Mutations in a nanobody against a Fibrisoma montanum RHS protein

The target was the RHS repeat-associated core domain-containing protein from Fibrisoma montanum.

Target sequence, possibly a single domain: MEYDAKNRPVKESVTTAGNTSVDTYKYDGNDNIVEWSQINGAVVETMNYDNKANYAKIANLPMPIAEAYYMGANNAVGGTYFDRTHTPQNAVIKFELTYDTEGKMEKAARYVDNKLINTVTYNYERY

Starting nanobody, numbered sequentially rather than by an antibody scheme: QVQLVESGGGLVQPGRSLRLSCAASGYDVSYGSSAWYRQAPGKQRELVASIAIYGSTNYADSVKGRFTISRDNGKNTVYLQMNSLKPEDTAVYYCNVRNGRYWGQGTQVTVSS

The predicted pose of the binder on its target:
Amino acid sequence: MEYDAKNRPVKESVTTAGNTSVDTYKYDGNDNIVEWSQINGAVVETMNYDNKANYAKIANLPMPIAEAYYMGANNAVGGTYFDRTHTPQNAVIKFELTYDTEGKMEKAARYVDNKLINTVTYNYERY
Amino acid sequence: QVQLVESGGGLVQPGRSLRLSCAASGYDVSYGSSAWYRQAPGKQRELVASIAIYGSTNYADSVKGRFTISRDNGKNTVYLQMNSLKPEDTAVYYCNVRNGRYWGQGTQVTVSS
């Protein structure tokens, strides 16, 4: 793991089953990851954020990805995905975030090229 | 800590079918590309099938029309349906997720009469 001057991960190497992958990350001024790159730029994801506090981080909600993507100050609301190993190479990502009347995150829906890919629904009887 | 557990391999006769499963934990498979690779003894590991985050699929020419990769995001599992199996499909099959970042330990598929 390599870090920048602000102690944020900028390069990560992972070895599983004898195979090594290398990821690189870029940040905005709020410690949000705005770019992830892998395989020497063959796969690139960009992310953009709202101006609200990162609810999943603050509420300690279960996140299936335990990586630095969601450790920034704000909530991801969209981005682009580029992967030159597939056709089509580009996709548009959108997150639709829904909050209940108390301001708690109720639902996060992820779309890729306007197709609903997954939805996370939070039930606060357990939170 | 991401774990991938492959299952569904075995010994089958030519012309039969198998379904491989790769159950992931610690990583949501909908957030990256997933793939199946295979390696026969004395050969290099080769891509068999891949599925992008947006659902589009690619296949090696040797398996097109016979194999189908799919992903069940609700079960966090990637599948390979292998139909019309041939002796040349004999290999260890490896699951791979998050655009090549995570690999399983492999499951043996043997096709012989």

Every structure here was predicted, and every binding outcome was computed from those structures rather than measured.

1. The first mutant combined D28T and S30E in CDR1. In the starting design, which served as the reference, D28 lay against target P64, while S30 hydrogen-bonded to target N118 and, through its backbone, to R110. The pair was predicted to be harmful and was dropped. The mutant could not be placed reliably on the target, so its contacts were unknown, and neither mutation could be blamed alone.

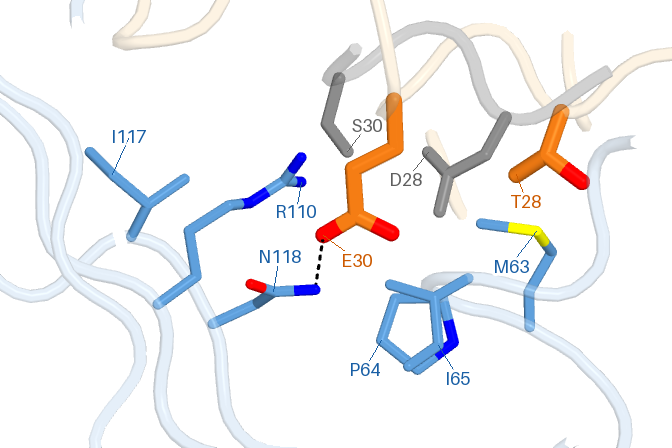
D28T and S30E near target P64, R110 and N118, with old side chains in gray, new ones in orange and target residues in blue. In every panel, a dashed line is a polar contact in that particular model; only those that persist from model to model count as bonds in the text.

2. Y31E put an acid in place of the CDR1 tyrosine that rested against target I65 and R110. Computed binding went down, and the reference kept Y31. No dependable binding mode emerged. Glutamate could in principle pair with the target arginine, but that possibility apparently did not make up for losing the ring.

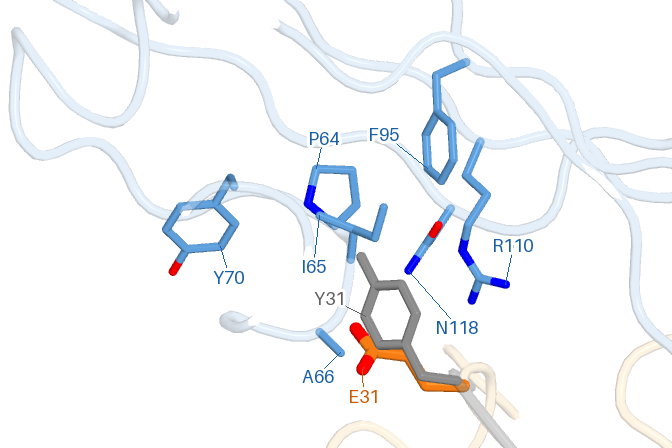
Y31E with target I65, Y70, F95 and R110.

3. Y31K gave the opposite charge to the same position, beside target I65 and R110. Predicted affinity decreased, and the mutation was discarded. The modelled complex was again too uncertain to interpret. Repulsion from target R110 may have contributed, but with both charges disfavored, loss of the aromatic surface was the simpler inference.

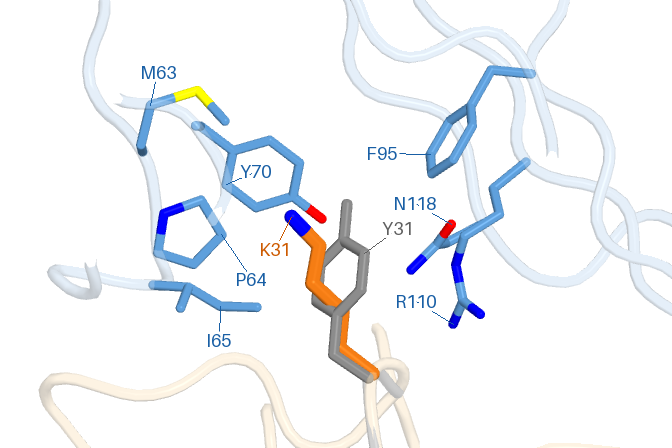
Y31K, overlaid on the pose of the reference, with target I65, Y70 and R110.

4. A52I enlarged a CDR2 alanine that sat against H86 in a target loop. The change was computed to be unfavorable, so A52 stayed. There was no trustworthy pose to inspect, though a branched isoleucine may simply have been too large for a space that suited a methyl group.

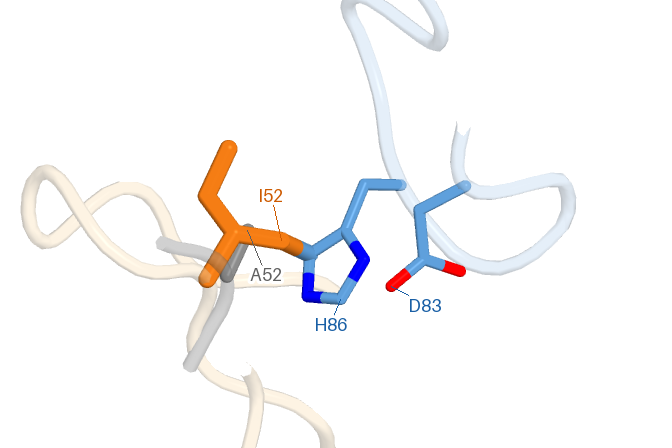
A52I beside target D83 and H86.

5. S30T added a methyl group to the CDR1 serine that hydrogen-bonded to target R110 and N118. Predicted affinity increased, and this mutant became the reference. T30 preserved the serine's bonds, formed a further hydrogen bond to target R110 and leaned against I117. Threonine probably suited the site because it offered the target isoleucine some nonpolar surface without giving up the hydroxyl.

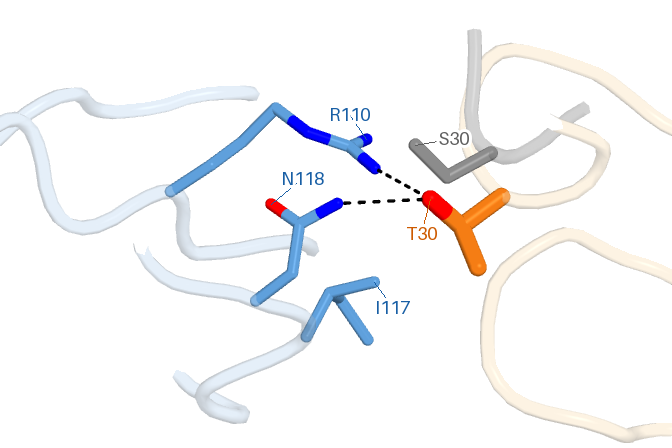
S30T with target R110, I117 and N118.

6. N58K replaced a CDR2 asparagine that hydrogen-bonded to the backbone of target T85. It was predicted to be helpful and was carried forward. K58 only grazed target T85 and H86. Elsewhere, binder Y54, S56 and N99 gained contact with target D83, H86 and W36, respectively, while binder Y102 left target V14. The lysine's own contacts did not explain the gain, which may have reflected a resettling of the interface.

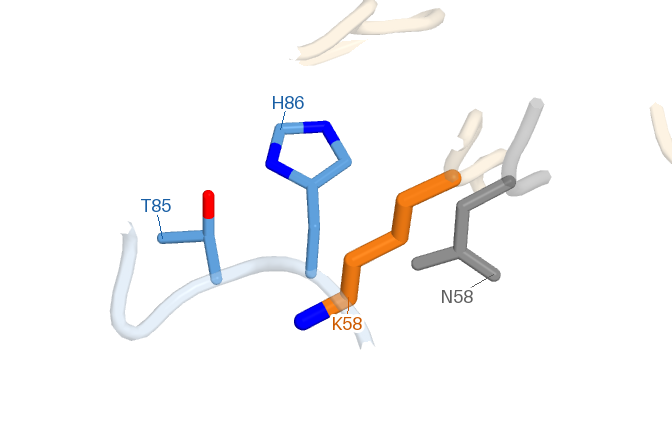
N58K next to target T85 and H86.

7. A52Y in CDR2 was combined with R101Y in CDR3. A52 touched target H86, and R101 formed salt bridges with target E12 and D23. Computed binding went down sharply, and neither mutation was kept. The prediction gave no reliable arrangement of the two chains. Crowding at binder position 52 would agree with A52I, and tyrosine could not replace the arginine's charge, but the two effects could not be separated.

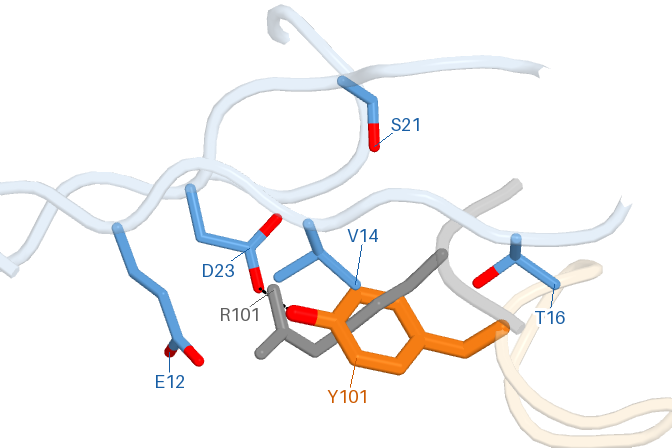
R101Y with target E12, V14 and D23.

8. S56D introduced an acid in CDR2, where the serine contacted target H86 and hydrogen-bonded to the backbone of T87. The mutation was computed to be strongly unfavorable, leaving the reference unchanged. D56 held target H86 only through a backbone hydrogen bond. Despite some new contacts elsewhere, binder Y54 lost its contact with target D83 and its bond to P88, and binder D28 lost its bond to target N118. A carboxylate, larger and costlier to strip of water than a hydroxyl, probably fitted poorly against this loop.

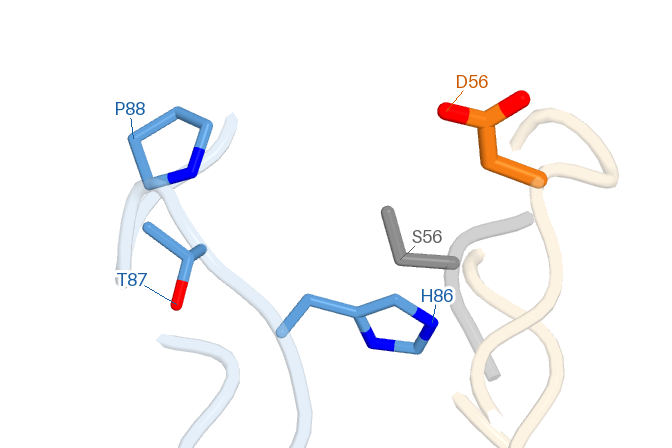
S56D alongside target H86, T87 and P88.

9. Y31Q exchanged the CDR1 ring, then lying against target R110, for a neutral amide. Predicted affinity decreased, and tyrosine was retained. Q31 hydrogen-bonded to the backbone of target P64 and A66 and touched I65, but no longer met R110. Contacts elsewhere were both gained and lost. The new polar bonds seemed a poor substitute for a flat ring against the target arginine.

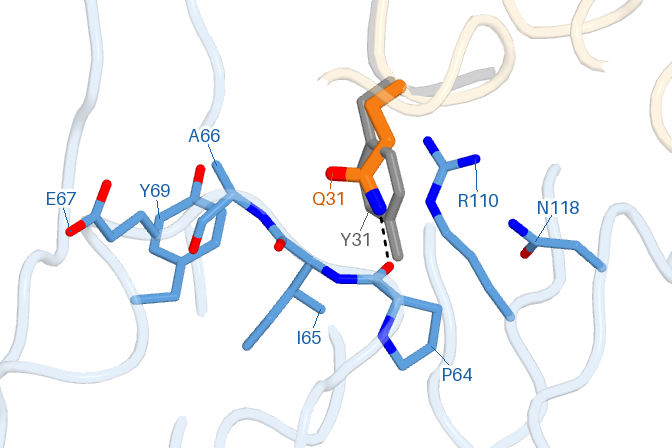
Y31Q with target P64, I65, A66 and R110.

10. S33R in CDR1 came together with R98Y in CDR3. The backbone of S33 had hydrogen-bonded to target Y81, while R98 formed a salt bridge with target D23 and lay against W36. Computed binding went up, and both mutations entered the reference. R33 formed a salt bridge with target D83 and rested on T85, to which it also hydrogen-bonded. Y98 kept the contact with target W36 but gave up D23. The new charge pair, the aromatic pairing or both could have been responsible, since neither mutation was tested alone.

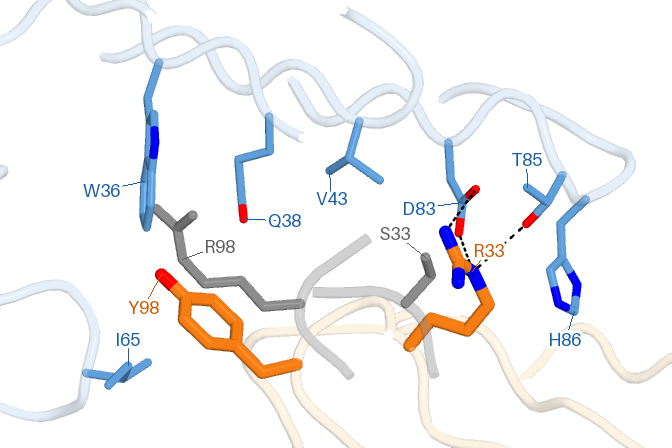
S33R and R98Y with target W36, D83 and T85.

11. Y31D placed a short acid where the tyrosine contacted target I65 and R110. It was predicted to be harmful and was set aside. D31 did form a salt bridge with target R110, but the ring's packing disappeared. Here an ion pair appeared to be worth less than broad contact with an aromatic side chain.

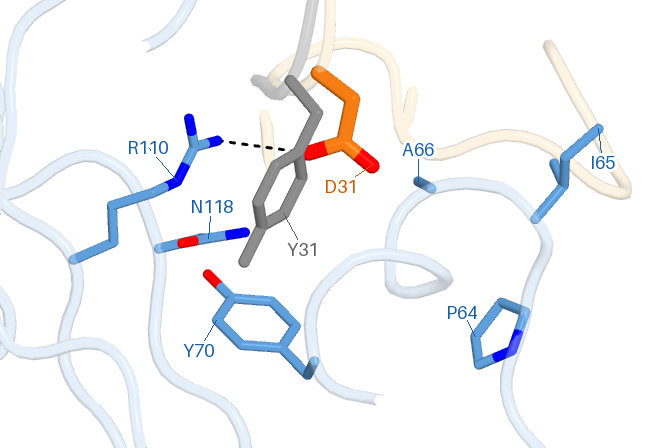
Y31D near target I65, Y70 and R110.

12. Y31L swapped the same tyrosine, still against target I65 and R110, for an aliphatic side chain. Computed binding went down, and the reference stood. L31 nestled against I65 and A66 of the target helix but lost R110. Hydrophobicity alone therefore seemed insufficient, perhaps because leucine lacks the reach of a ring and its attraction to arginine.

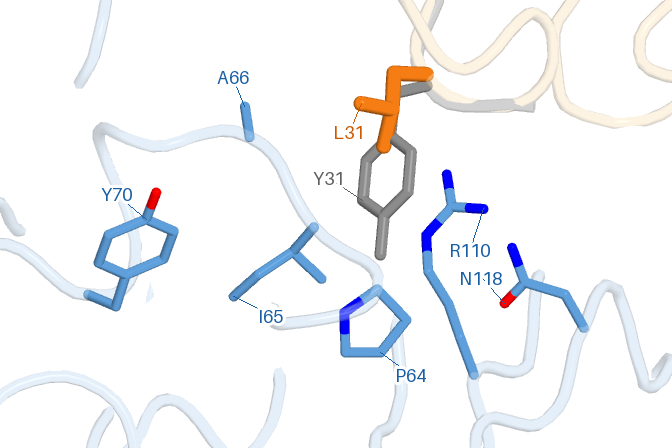
Y31L with target I65, A66 and R110.

13. T30L replaced the CDR1 threonine that hydrogen-bonded to target R110 and N118 and touched I117. Predicted affinity decreased greatly, so T30 remained. L30 kept the backbone bond to target R110 and contacted I117 and N118, but the side-chain hydrogen bonds were gone. Taken with S30T, this suggested that nonpolar surface helped here when it came on a small residue bearing a hydroxyl.

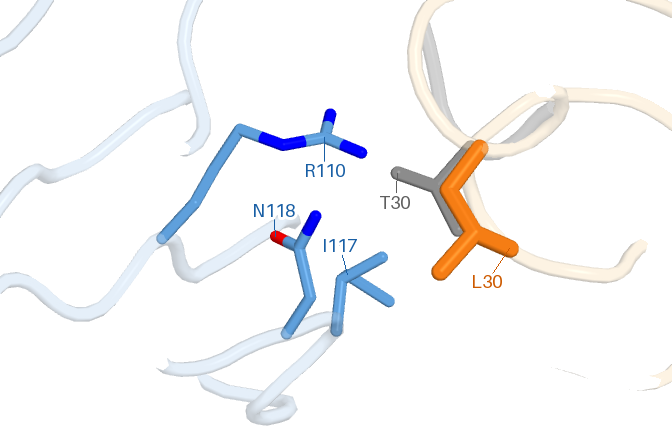
T30L beside target R110, I117 and N118.

14. Y54P altered the CDR2 tyrosine that lay across target P88 and A91 and hydrogen-bonded to the P88 backbone. The mutation was computed to be unfavorable and was not adopted. P54 made only glancing contact with target A91, V112 and D113. Proline restricts the backbone and cannot donate a hydrogen bond, so it may have distorted the loop while offering the target little.

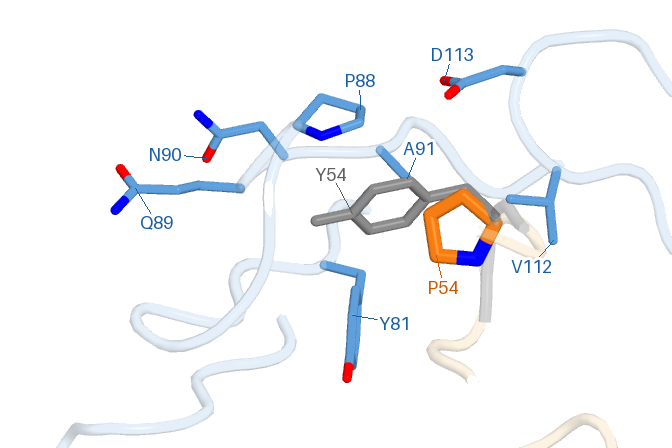
Y54P with target P88, A91, V112 and D113.

15. Y54N put a small amide in place of that tyrosine, whose partners were still target P88 and A91. Predicted affinity increased, making this mutant the reference. N54 retained only the contact with target A91, while binder Y31 gained contact with target E67 and binder W103 lost target A17. These contacts did not readily explain the improvement. The ring was evidently dispensable, and asparagine may have accommodated a loop shape that proline could not.

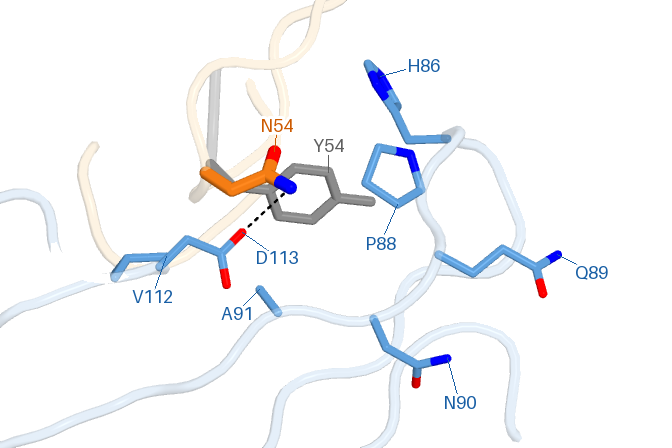
Y54N near target P88, N90 and A91.

16. G26L in CDR1 was paired with S50N in CDR2. G26 had only brushed target I65, and S50 hydrogen-bonded to target H86. Together they were predicted to be harmful, and both were dropped. L26 stayed at the fringe of target P64 and I65, and N50 still bonded to H86. Although some contacts appeared elsewhere, binder T30 and S56 lost hydrogen bonds to target N118 and H86, respectively. The cost may thus have been indirect, and it could not be assigned to either mutation.

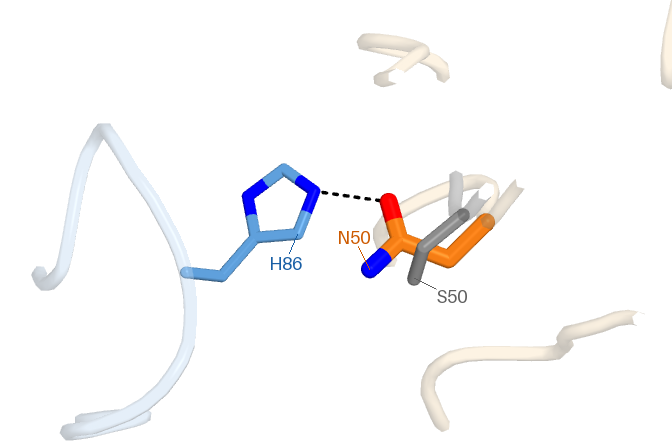
S50N beside target H86.

17. T30E and R33N changed two CDR1 residues, the first engaging target R110, I117 and N118 and the second target D83 and T85. Computed binding went down steeply, and the reference was retained. E30 still met the same partners but lacked the side-chain hydrogen bond to target R110. N33 hydrogen-bonded to target Y81 and D83 in place of the salt bridge, and binder S56 lost its bonds to target H86. Extra bulk at position 30 and lost charge at position 33 were both plausible causes.

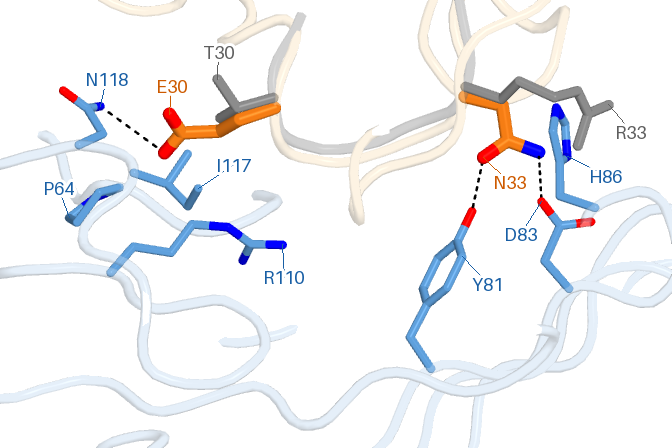
T30E and R33N with target Y81, D83, R110 and N118.

18. Y31W enlarged the CDR1 ring, which by then sat among target A66, E67, Y70 and R110 and hydrogen-bonded to E67. The mutation was predicted to be harmless, with binding about unchanged, and the reference kept tyrosine. W31 reproduced those interactions and also reached target F95. This supported the inference that the site favored an aromatic ring, with no evident benefit from a larger one.

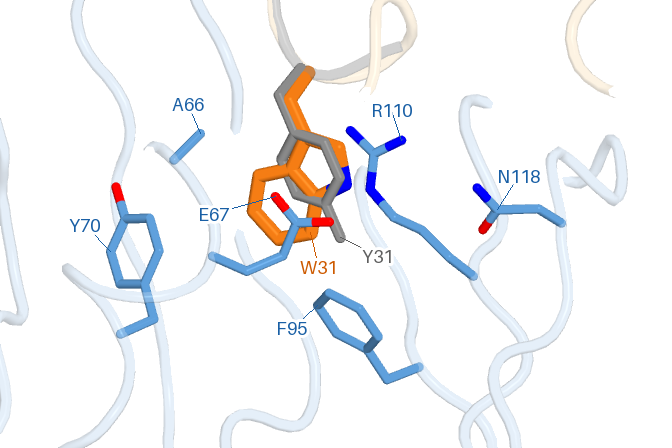
Y31W among target A66, E67, Y70, F95 and R110.

The best design overall was mutant 15, which carried S30T, S33R, Y54N, N58K and R98Y. Its predicted binding was far better than that of the starting nanobody, and its interface was modelled with confidence.

Final sequence: QVQLVESGGGLVQPGRSLRLSCAASGYDVTYGRSAWYRQAPGKQRELVASIAINGSTKYADSVKGRFTISRDNGKNTVYLQMNSLKPEDTAVYYCNVYNGRYWGQGTQVTVSS

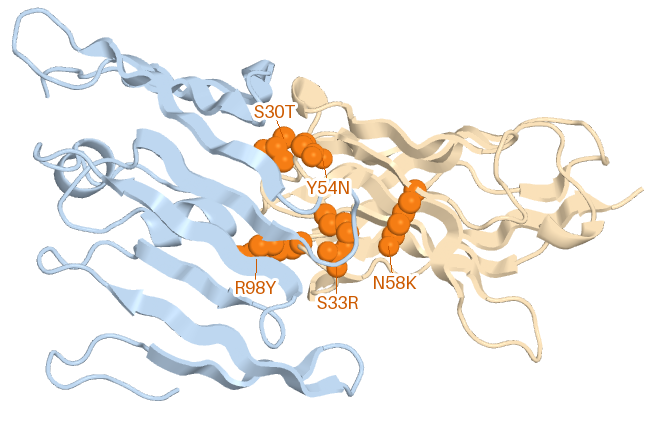
The final complex, with the target in pale blue, the binder in pale orange and the side chains that differ from the start as orange spheres.

The predictions were clearest about CDR1. At binder position 30 they favored a small hydroxyl-bearing residue, threonine over serine, against target R110, I117 and N118. Leucine was disfavored there, as were both double mutants containing glutamate. At position 31 they favored tyrosine or tryptophan between the target helix and R110, over every charged, amide or aliphatic replacement tried. Arginine at binder position 33, facing target D83, and tyrosine at 98, facing target W36, were favored as a pair.

In CDR2, the predictions favored small residues around target H86, with alanine preferred to isoleucine at binder position 52 and serine strongly preferred to aspartate at 56. Asparagine at 54 and lysine at 58 were also favored, for less evident reasons, whereas proline at 54 was not. The final model further linked binder S50 to target H86, binder N99 to target V43 and Y81, and binder R101 to target V14 and D23, although no single mutation tested their worth. Overall, the predictions favored keeping the hydroxyl and the ring in CDR1, setting arginines opposite the target's aspartates, and avoiding added bulk at position 52 or negative charge at 56.